Design review of a minibinder against a bacterial VOC domain-containing protein

The most distinctive residue of this site is the methionine that begins the target chain, a flexible, hydrophobic side chain just ahead of the first strand. The target is a bacterial VOC domain-containing protein, possibly one domain of it, and the binder was an 87-residue miniprotein. All structures and outcomes here came from computed predictions, and none was measured in an assay.

Target sequence: MIDHITLHVSNAERSIAFYTKALSPLGYIPKAHHEPTIGFGVDDGTPRSDFYISPMDDPAQQPIPTHIAFRATNEQAVRDFYEAAITAGGMDNGRPGPRAYHSGYYAAFVLDPDGNNIEAVTDWSHTSQS

Starting binder: DRSRRFEAILRVDKDDRLTELRLTDYRNGLQIHMSLDDPNHPYGTPPPGSVTAKLSPDGLTLTLEDSTGNRIEIHFRPEDPVELRRQ

Predicted complex (target, then binder):
């Protein structure tokens, strides 16, 4: 099980602004502030963060493009993520819709400011969370 | 069918270059799915062989690094260890 991920970005202020807006429909807020690192987590009344943004050691270099998926509670949250991410300056990489990967898979894909492929997804397994 | 579980696939070649990474967490509120080398979304994934992978001795920290020193750190909970498979 993943405890947390740290993503190294070329411009921390730009990426923080992007993810604050894009992840809001998924229930994420900025929670941990350990300058220069910022942590995001679900707004659940705890200090727990599972997605961290940190600046690269050399801001002139390009970060590794990476595919990260965030699980959404339902299809509407997937659509809301896509709209928020595009509005925040993200780049379309797959409009909200069903995918043939496996049962009930509904997802959207947006490129973040560094070209990382960011996905929001709901599928069969979401209905088993209680 | 991988219903209702944590799935982790981590493969490296003989030089510790990453050849496959898929991490899917189906079981909790931490809902981060990371996939490298995704043929359905070729934008936003690194080329094969461009990234080295190192797993900490306790199996709980995965570091992905390119030739320029840029890195990604992934931390795992102790109850769900990750397996490193060499080719």
């Amino acid at each position: 099980m993943i405890d947390h991920i740290t993503l190294h970005v070329s411009n921390a202020e730009r990426s923080i602004a992007f993810y604050t807006k894009a992840l809001s429909p998924l229930g994420y807020i900025p929670k941990a502030h350990h300058e220069p690192t910022i942590g995001f987590g679900v707004d659940d009344g705890t200090p727990r963060s599972d997605f961290y943004i940190s600046p690269m050691d050399d801001p002139a270099q390009q970060p590794i493009p990476t595919h990260i998926a965030f699980r959404a509670t339902n299809e509407q949250a997937v659509r809301d993520f896509y709209e928020a991410a595009i509005t925040a300056g993200g780049m379309d990489n797959g409009r909200p819709g069903p995918r043939a990967y496996h049962s009930g898979y509904y997802a959207a894909f947006v490129l973040d400011p560094d070209g990382n492929n960011i996905e929001a997804v709901t599928d069969w397994s979401h209905t088993s969370q209680s | 069918d991988r219903s209702r579980r944590f799935e982790a696939i981590l493969r490296v070649d003989k030089d510790d270059r990453l050849t496959e990474l898929r991490l899917t967490d189906y079981r909790n509120g931490l809902q981060i799915h990371m996939s490298l080398d995704d043929p359905n979304h070729p934008y936003g994934t690194p080329p094969p062989g461009s990234v080295t992978a190192k797993l900490s001795p306790d199996g709980l920290t995965l570091t992905l690094e390119d030739s320029t020193g840029n890195r990604i750190e992934i931390h795992f909970r102790p109850e769900d260890p990750v397996e490193l498979r060499r080719q």

In the starting model, the binder's sixth strand paired with the target's first, and several binder side chains gathered around target Met1 and Ile2. Others lay against the target loop from Gln61 to Thr66. Each candidate was made from, and compared with, the best design so far, called the reference.

Candidate 1. Isoleucine in place of Thr45 weakened predicted affinity for the target. The binder's threonine sat in a loop and only grazed target Pro65 and His67. With isoleucine, the complex could not be modelled with confidence. Such light contact did not explain the loss, though the loop may have needed a small or polar residue.

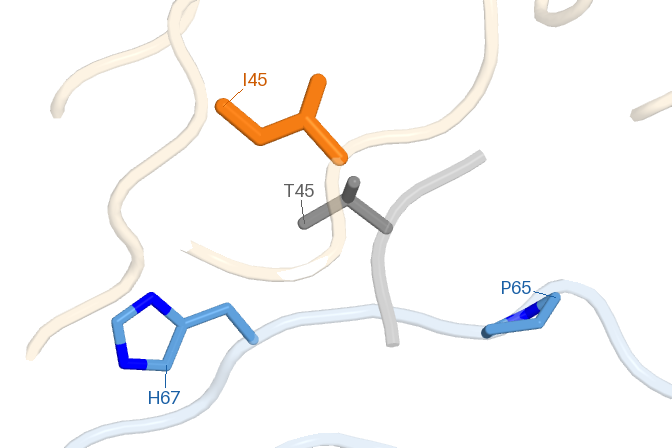
Isoleucine in place of Thr45 near target Pro65 and His67, with the old side chain gray, the new one orange and target residues blue. Dashes in these pictures mark polar contacts in a single prediction; the text follows the consensus of the predictions, so the two can differ.

Candidate 2. With asparagine in place of Asp66, the complex was predicted to be far more stable. The aspartate, on the binder's fifth strand, had rested against target Ile64. Asparagine kept that contact and added hydrogen bonds to the backbone of target Gln62 and Pro63. Its amide can donate to backbone carbonyls, as a charged carboxylate cannot, which probably explained the gain. Binder Thr68 also formed hydrogen bonds to this loop, while packing around target Met1, Ile2 and Ile64 was partly rearranged or lost. This candidate became the reference.

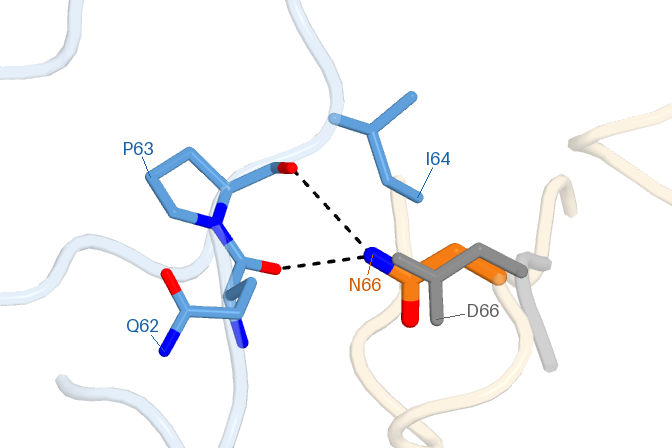
Asparagine in place of Asp66, with target Gln62, Pro63 and Ile64.

Candidate 3. The variant with phenylalanine in place of Tyr26 roughly matched the reference in predicted binding. The tyrosine, in a binder loop, had only brushed target Arg71. Phenylalanine lay against target Ser125 and His126, and binder Val82 reached target Met1. Neither the hydroxyl nor the new packing seemed to matter much, and the edit was not kept.

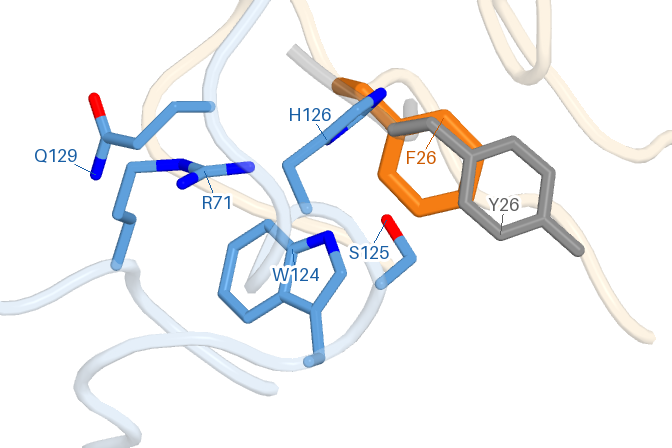
Phenylalanine in place of Tyr26, with target Arg71, Trp124, Ser125 and His126.

Candidate 4. Glutamate in place of Ile74 looked like a large step backward in the prediction. From the binder's sixth strand, the isoleucine had packed against target Ile2 and Ile5. The glutamate variant gave no reliable model of the complex, most likely because a carboxylate is costly to bury among hydrophobic side chains.

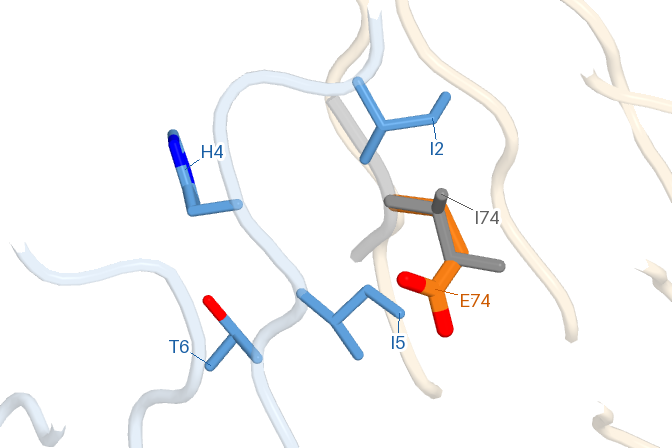
Glutamate in place of Ile74, with target Ile2, His4, Ile5 and Thr6.

Candidate 5. Serine in place of Arg5, together with histidine in place of Tyr43, improved predicted affinity. Both positions lay in binder loops, and position 5 had no persistent target contact before or after. Tyr43 had leaned on target Leu111, whereas His43 made a hydrogen bond through its backbone to target Asn117. The smaller ring may have let the loop settle differently, but neither edit was tried alone, so the credit belonged to the pair. Both were carried forward in the new reference.

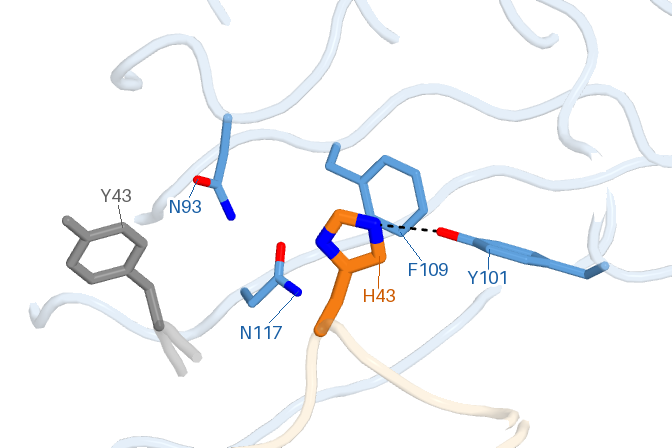
Histidine in place of Tyr43, with the old binder laid onto the new pose, among target Asn93, Tyr101, Phe109 and Asn117.

Candidate 6. Once glutamate stood in place of Gln31, the modelled complex was less stable. This residue, on the binder's third strand, paired backbone to backbone with target Ala69. Glutamate preserved the pairing, packed on that alanine and formed a salt bridge with target Arg71. The added contacts did not account for the decline. Possibly the charge cost more in lost hydration than the bridge repaid.

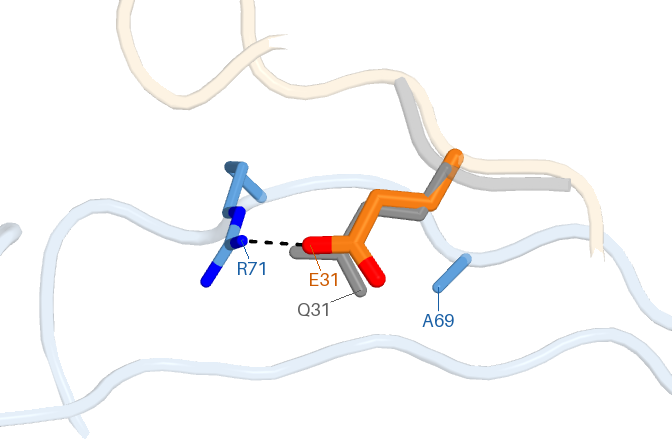
Glutamate in place of Gln31, with target Ala69 and Arg71.

Candidate 7. Predicted binding with leucine in place of Ile72 fell short of the reference. The isoleucine, on the binder's sixth strand, touched target Leu7, Ile64 and Thr66. Leucine retained Leu7 and Thr66 but lost Ile64. Since the two residues are isomers, shape was the likely cause: isoleucine branches closer to the backbone, which also suits a strand.

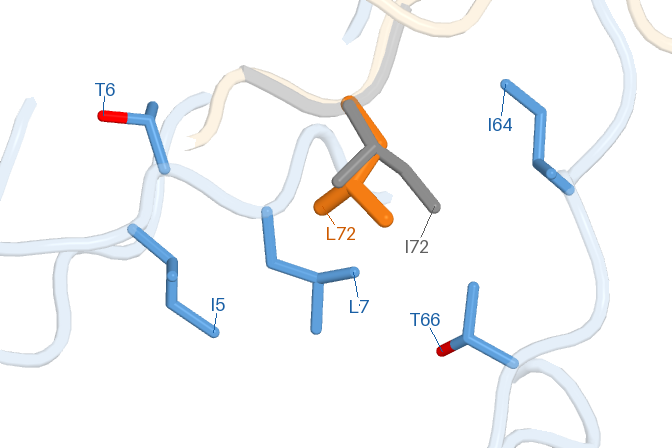
Leucine in place of Ile72, with target Leu7, Ile64 and Thr66.

Candidate 8. Glutamate in place of Gln31, now with valine in place of Pro47, looked like a wash in the prediction. The glutamate again contacted target Ala69 and Arg71, while binder loop position 47 had no lasting target contact in either form. Elsewhere, binder Asp25 gained a backbone hydrogen bond to target Arg71, and binder Leu30 met target Ile5. Set beside candidate 6, this suggested that the valine indirectly offset the glutamate's cost. Neither edit was kept.

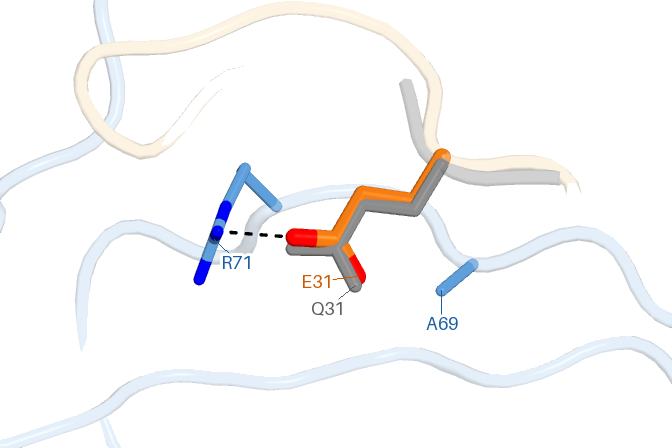
Glutamate in place of Gln31 in the variant carrying Val47, with target Ala69 and Arg71.

Candidate 9. Glutamine in place of Arg77 left predicted affinity about where it was. Just past the binder's sixth strand, the arginine made a backbone hydrogen bond with target Met1 and packed on Met1 and Asp3, but lay near the like charge of target Arg48. Glutamine kept the bond and the packing, removed the repulsion and hydrogen-bonded to Asp3. Binder His43 also touched target Leu111. Positive charge appeared dispensable here, but removing it earned nothing, and the reference stood.

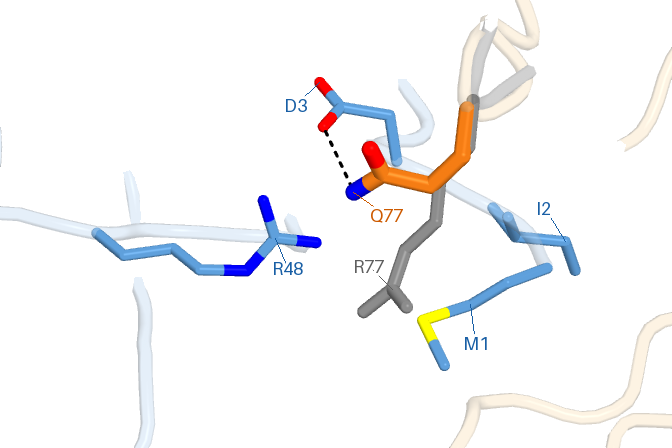
Glutamine in place of Arg77, with target Met1, Asp3 and Arg48.

Candidate 10. With lysine in place of both Glu7 and Arg71, the complex was predicted to be about equally stable. Position 7, on the binder's first strand, only skimmed target Met1 with either charge. On the sixth strand, Lys71 preserved the arginine's salt bridge with target Asp57 but lost its packing on target His8. Binder His43 again reached target Leu111. Either positive side chain seemed adequate opposite Asp57, and the pair was not adopted.

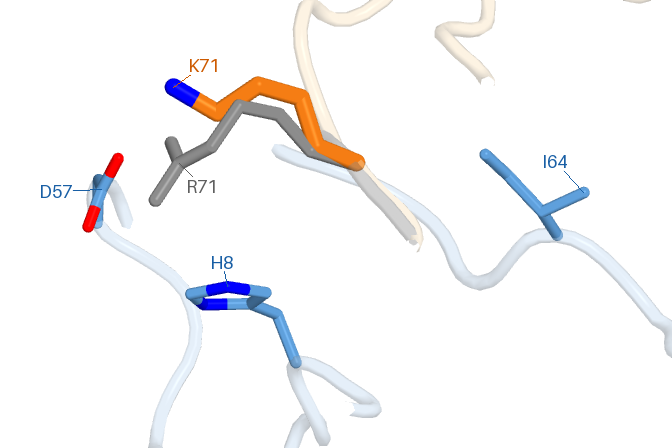
Lysine in place of Arg71, with target His8, Asp57 and Ile64.

Candidate 11. The variant with isoleucine in place of Ala8 and leucine in place of Arg77 fell far below the reference in predicted binding. Position 8, on the binder's first strand, lost its faint contact with target Met1. Leu77 retained the backbone bond to Met1 and the packing on Met1 and Asp3, and binder His41 gained a hydrogen bond to target Tyr101. These changes did not explain so large a drop. Isoleucine may have crowded the binder's fold, or leucine may have suited the charged surroundings less well than arginine or glutamine.

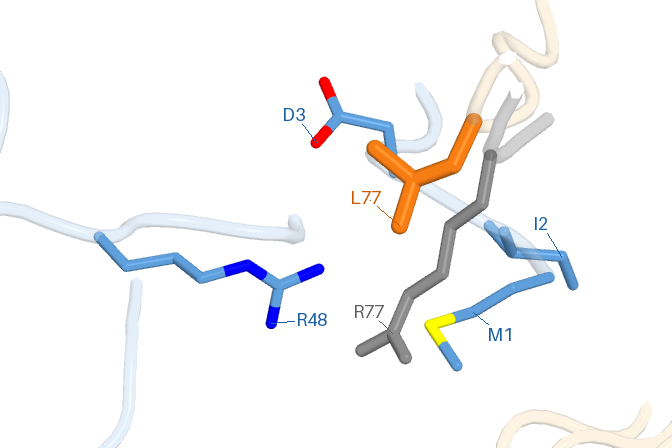
Leucine in place of Arg77, with target Met1, Asp3 and Arg48.

Candidate 12. Aspartate in place of Glu65 came out of the prediction as a major setback. The glutamate, on the binder's fifth strand, had barely reached target Ile64, and aspartate made no regular contact. Nearby, binder Asn66 lost its hydrogen bond to target Pro63, and binder Thr68 lost its backbone bond to target Gln61 and its packing on Gln62. Aspartate is less suited to strands and may have disturbed the segment that held this target loop.

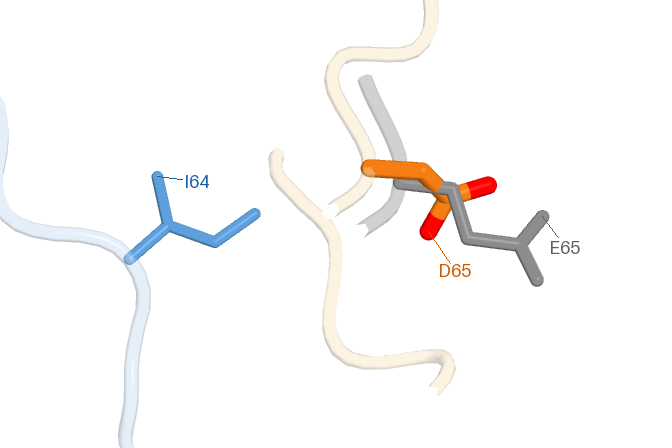
Aspartate in place of Glu65, with target Ile64.

Candidate 13. Glutamine in place of Asn70, combined with tyrosine in place of Phe76, sharply weakened predicted affinity. At one end of the binder's sixth strand, Asn70 had hydrogen-bonded to the backbone of target His8 and Gln62 and packed on Met56 and Gln61. At the other, Phe76 had covered target Met1 and Ile2. No dependable complex emerged for the variant. A longer amide could have overshot its partners, or a hydroxyl could have intruded on hydrophobic packing, and the two effects could not be separated.

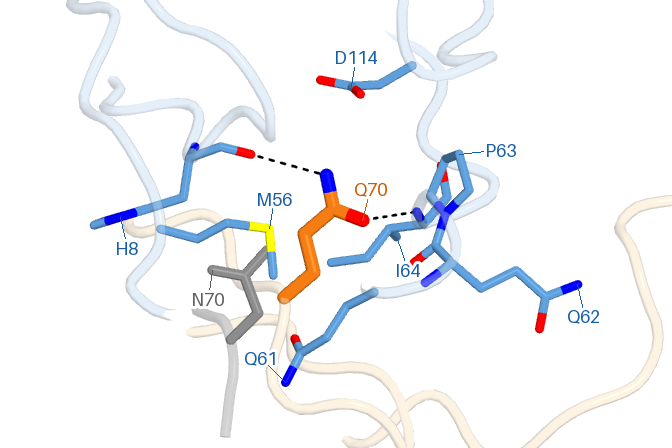
Glutamine in place of Asn70, with target His8, Met56, Gln61 and Gln62.

Candidate 14. With alanine in place of Val51, the computed complex was less stable. Both side chains, in a binder loop, made only glancing contact with target Ile64, so the contacts offered no clear explanation. Valine's extra bulk may have supported the binder's own packing.

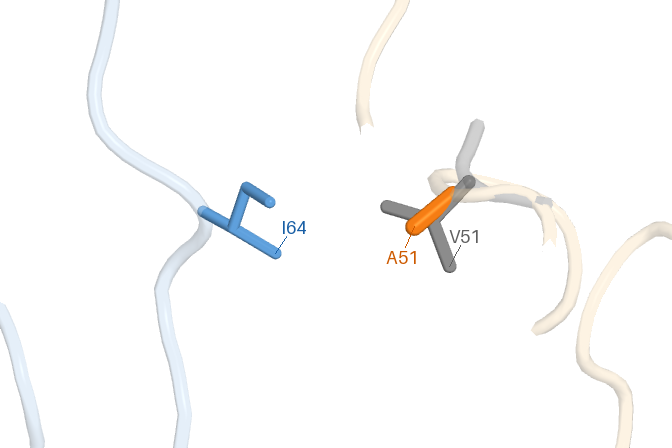
Alanine in place of Val51, with target Ile64.

Candidate 15. The variant with isoleucine in place of Pro42 and serine in place of Ile72 was predicted to bind far worse than the reference, and its placement on the target was uncertain. Binder Pro42 had made no consistent target contact, whereas Ile72 had packed against target Leu7, Ile64 and Thr66. A small polar serine would leave that space underfilled, in keeping with the loss for leucine, but removing the loop proline may also have contributed.

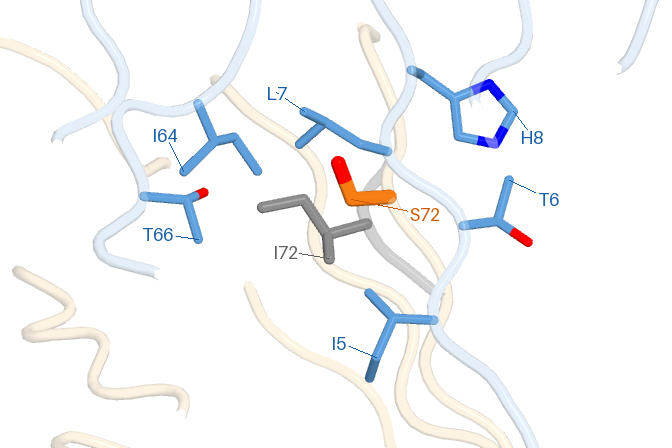
Serine in place of Ile72, with target Leu7, Ile64 and Thr66.

Candidate 16. Isoleucine in place of Thr24 made little difference to the prediction. Either residue, on the binder's second strand, scarcely met target Met1, although binder Leu30 gained contact with target Ile5. The added hydrophobic surface apparently found little to cover, and the edit was dropped.

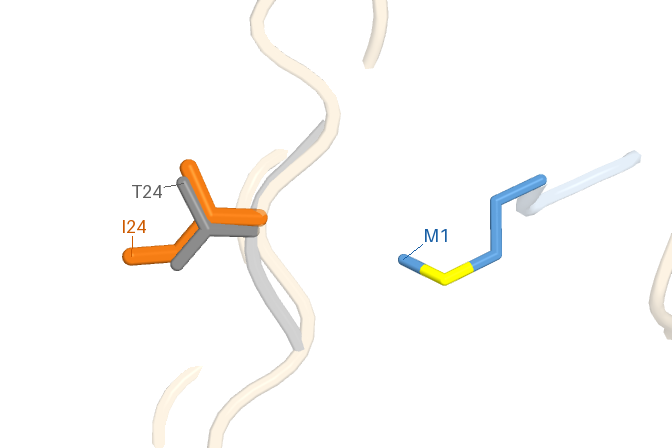
Isoleucine in place of Thr24, with target Met1.

Candidate 17. Tyrosine in place of Phe6, along with proline in place of Asp80, greatly reduced predicted affinity. On the binder's first strand, Tyr6 still packed on target Met1, but loop residue Pro80 lost the aspartate's contact with it. Binder Tyr26 gained a backbone hydrogen bond to target Arg71. A poorly accommodated hydroxyl or a stiffened loop could each have been responsible.

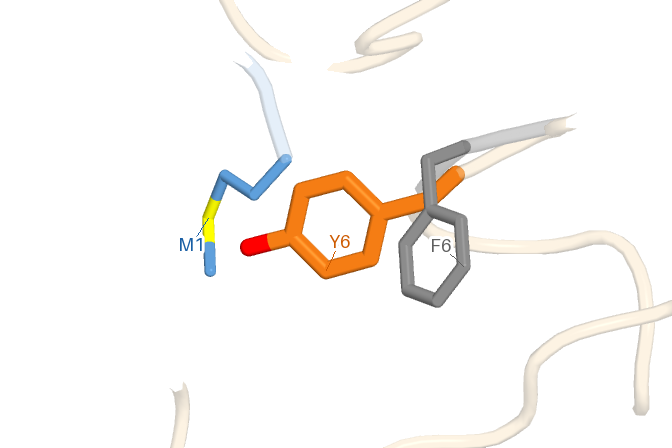
Tyrosine in place of Phe6, with target Met1.

The best design was candidate 5, which carried serine in place of Arg5, histidine in place of Tyr43 and asparagine in place of Asp66. It was predicted to bind far better than the starting design, with a confidently modelled interface.

Final binder: DRSRSFEAILRVDKDDRLTELRLTDYRNGLQIHMSLDDPNHPHGTPPPGSVTAKLSPDGLTLTLENSTGNRIEIHFRPEDPVELRRQ

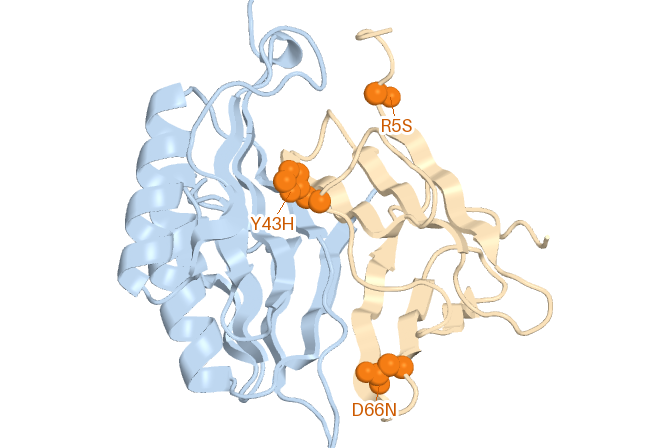
The final complex, with the target pale blue, the binder pale orange and the side chains that differ from the start as orange spheres.

For this target, the predictions favored a binder that paired strands on both sides of a hydrophobic patch. Binder Glu73, His75 and Arg77 made backbone bonds along target Met1 to Thr6, while binder Gly29, Gln31 and His33 paired with target Arg71, Ala69 and His67. The preferred side chains were isoleucine at binder positions 72 and 74, with Phe6, Leu23 and Phe76 around the target's first residues. The target loop from Gln61 to Pro63 was best served by neutral hydrogen-bond donors, above all binder Asn66, supported by Thr68 and Asn70. Arginine or lysine served at binder position 71, arginine or glutamine at 77, and Ser5 and His43 were favored as a pair.

The predictions argued against negative charge at binder positions 66 and 74, reshaping Ile72, shortening Glu65 or Val51, and isoleucine at 45. Tyrosine at 6 or 76 appeared only in losing pairs and remained suspect. An added salt bridge at position 31 brought no predicted benefit.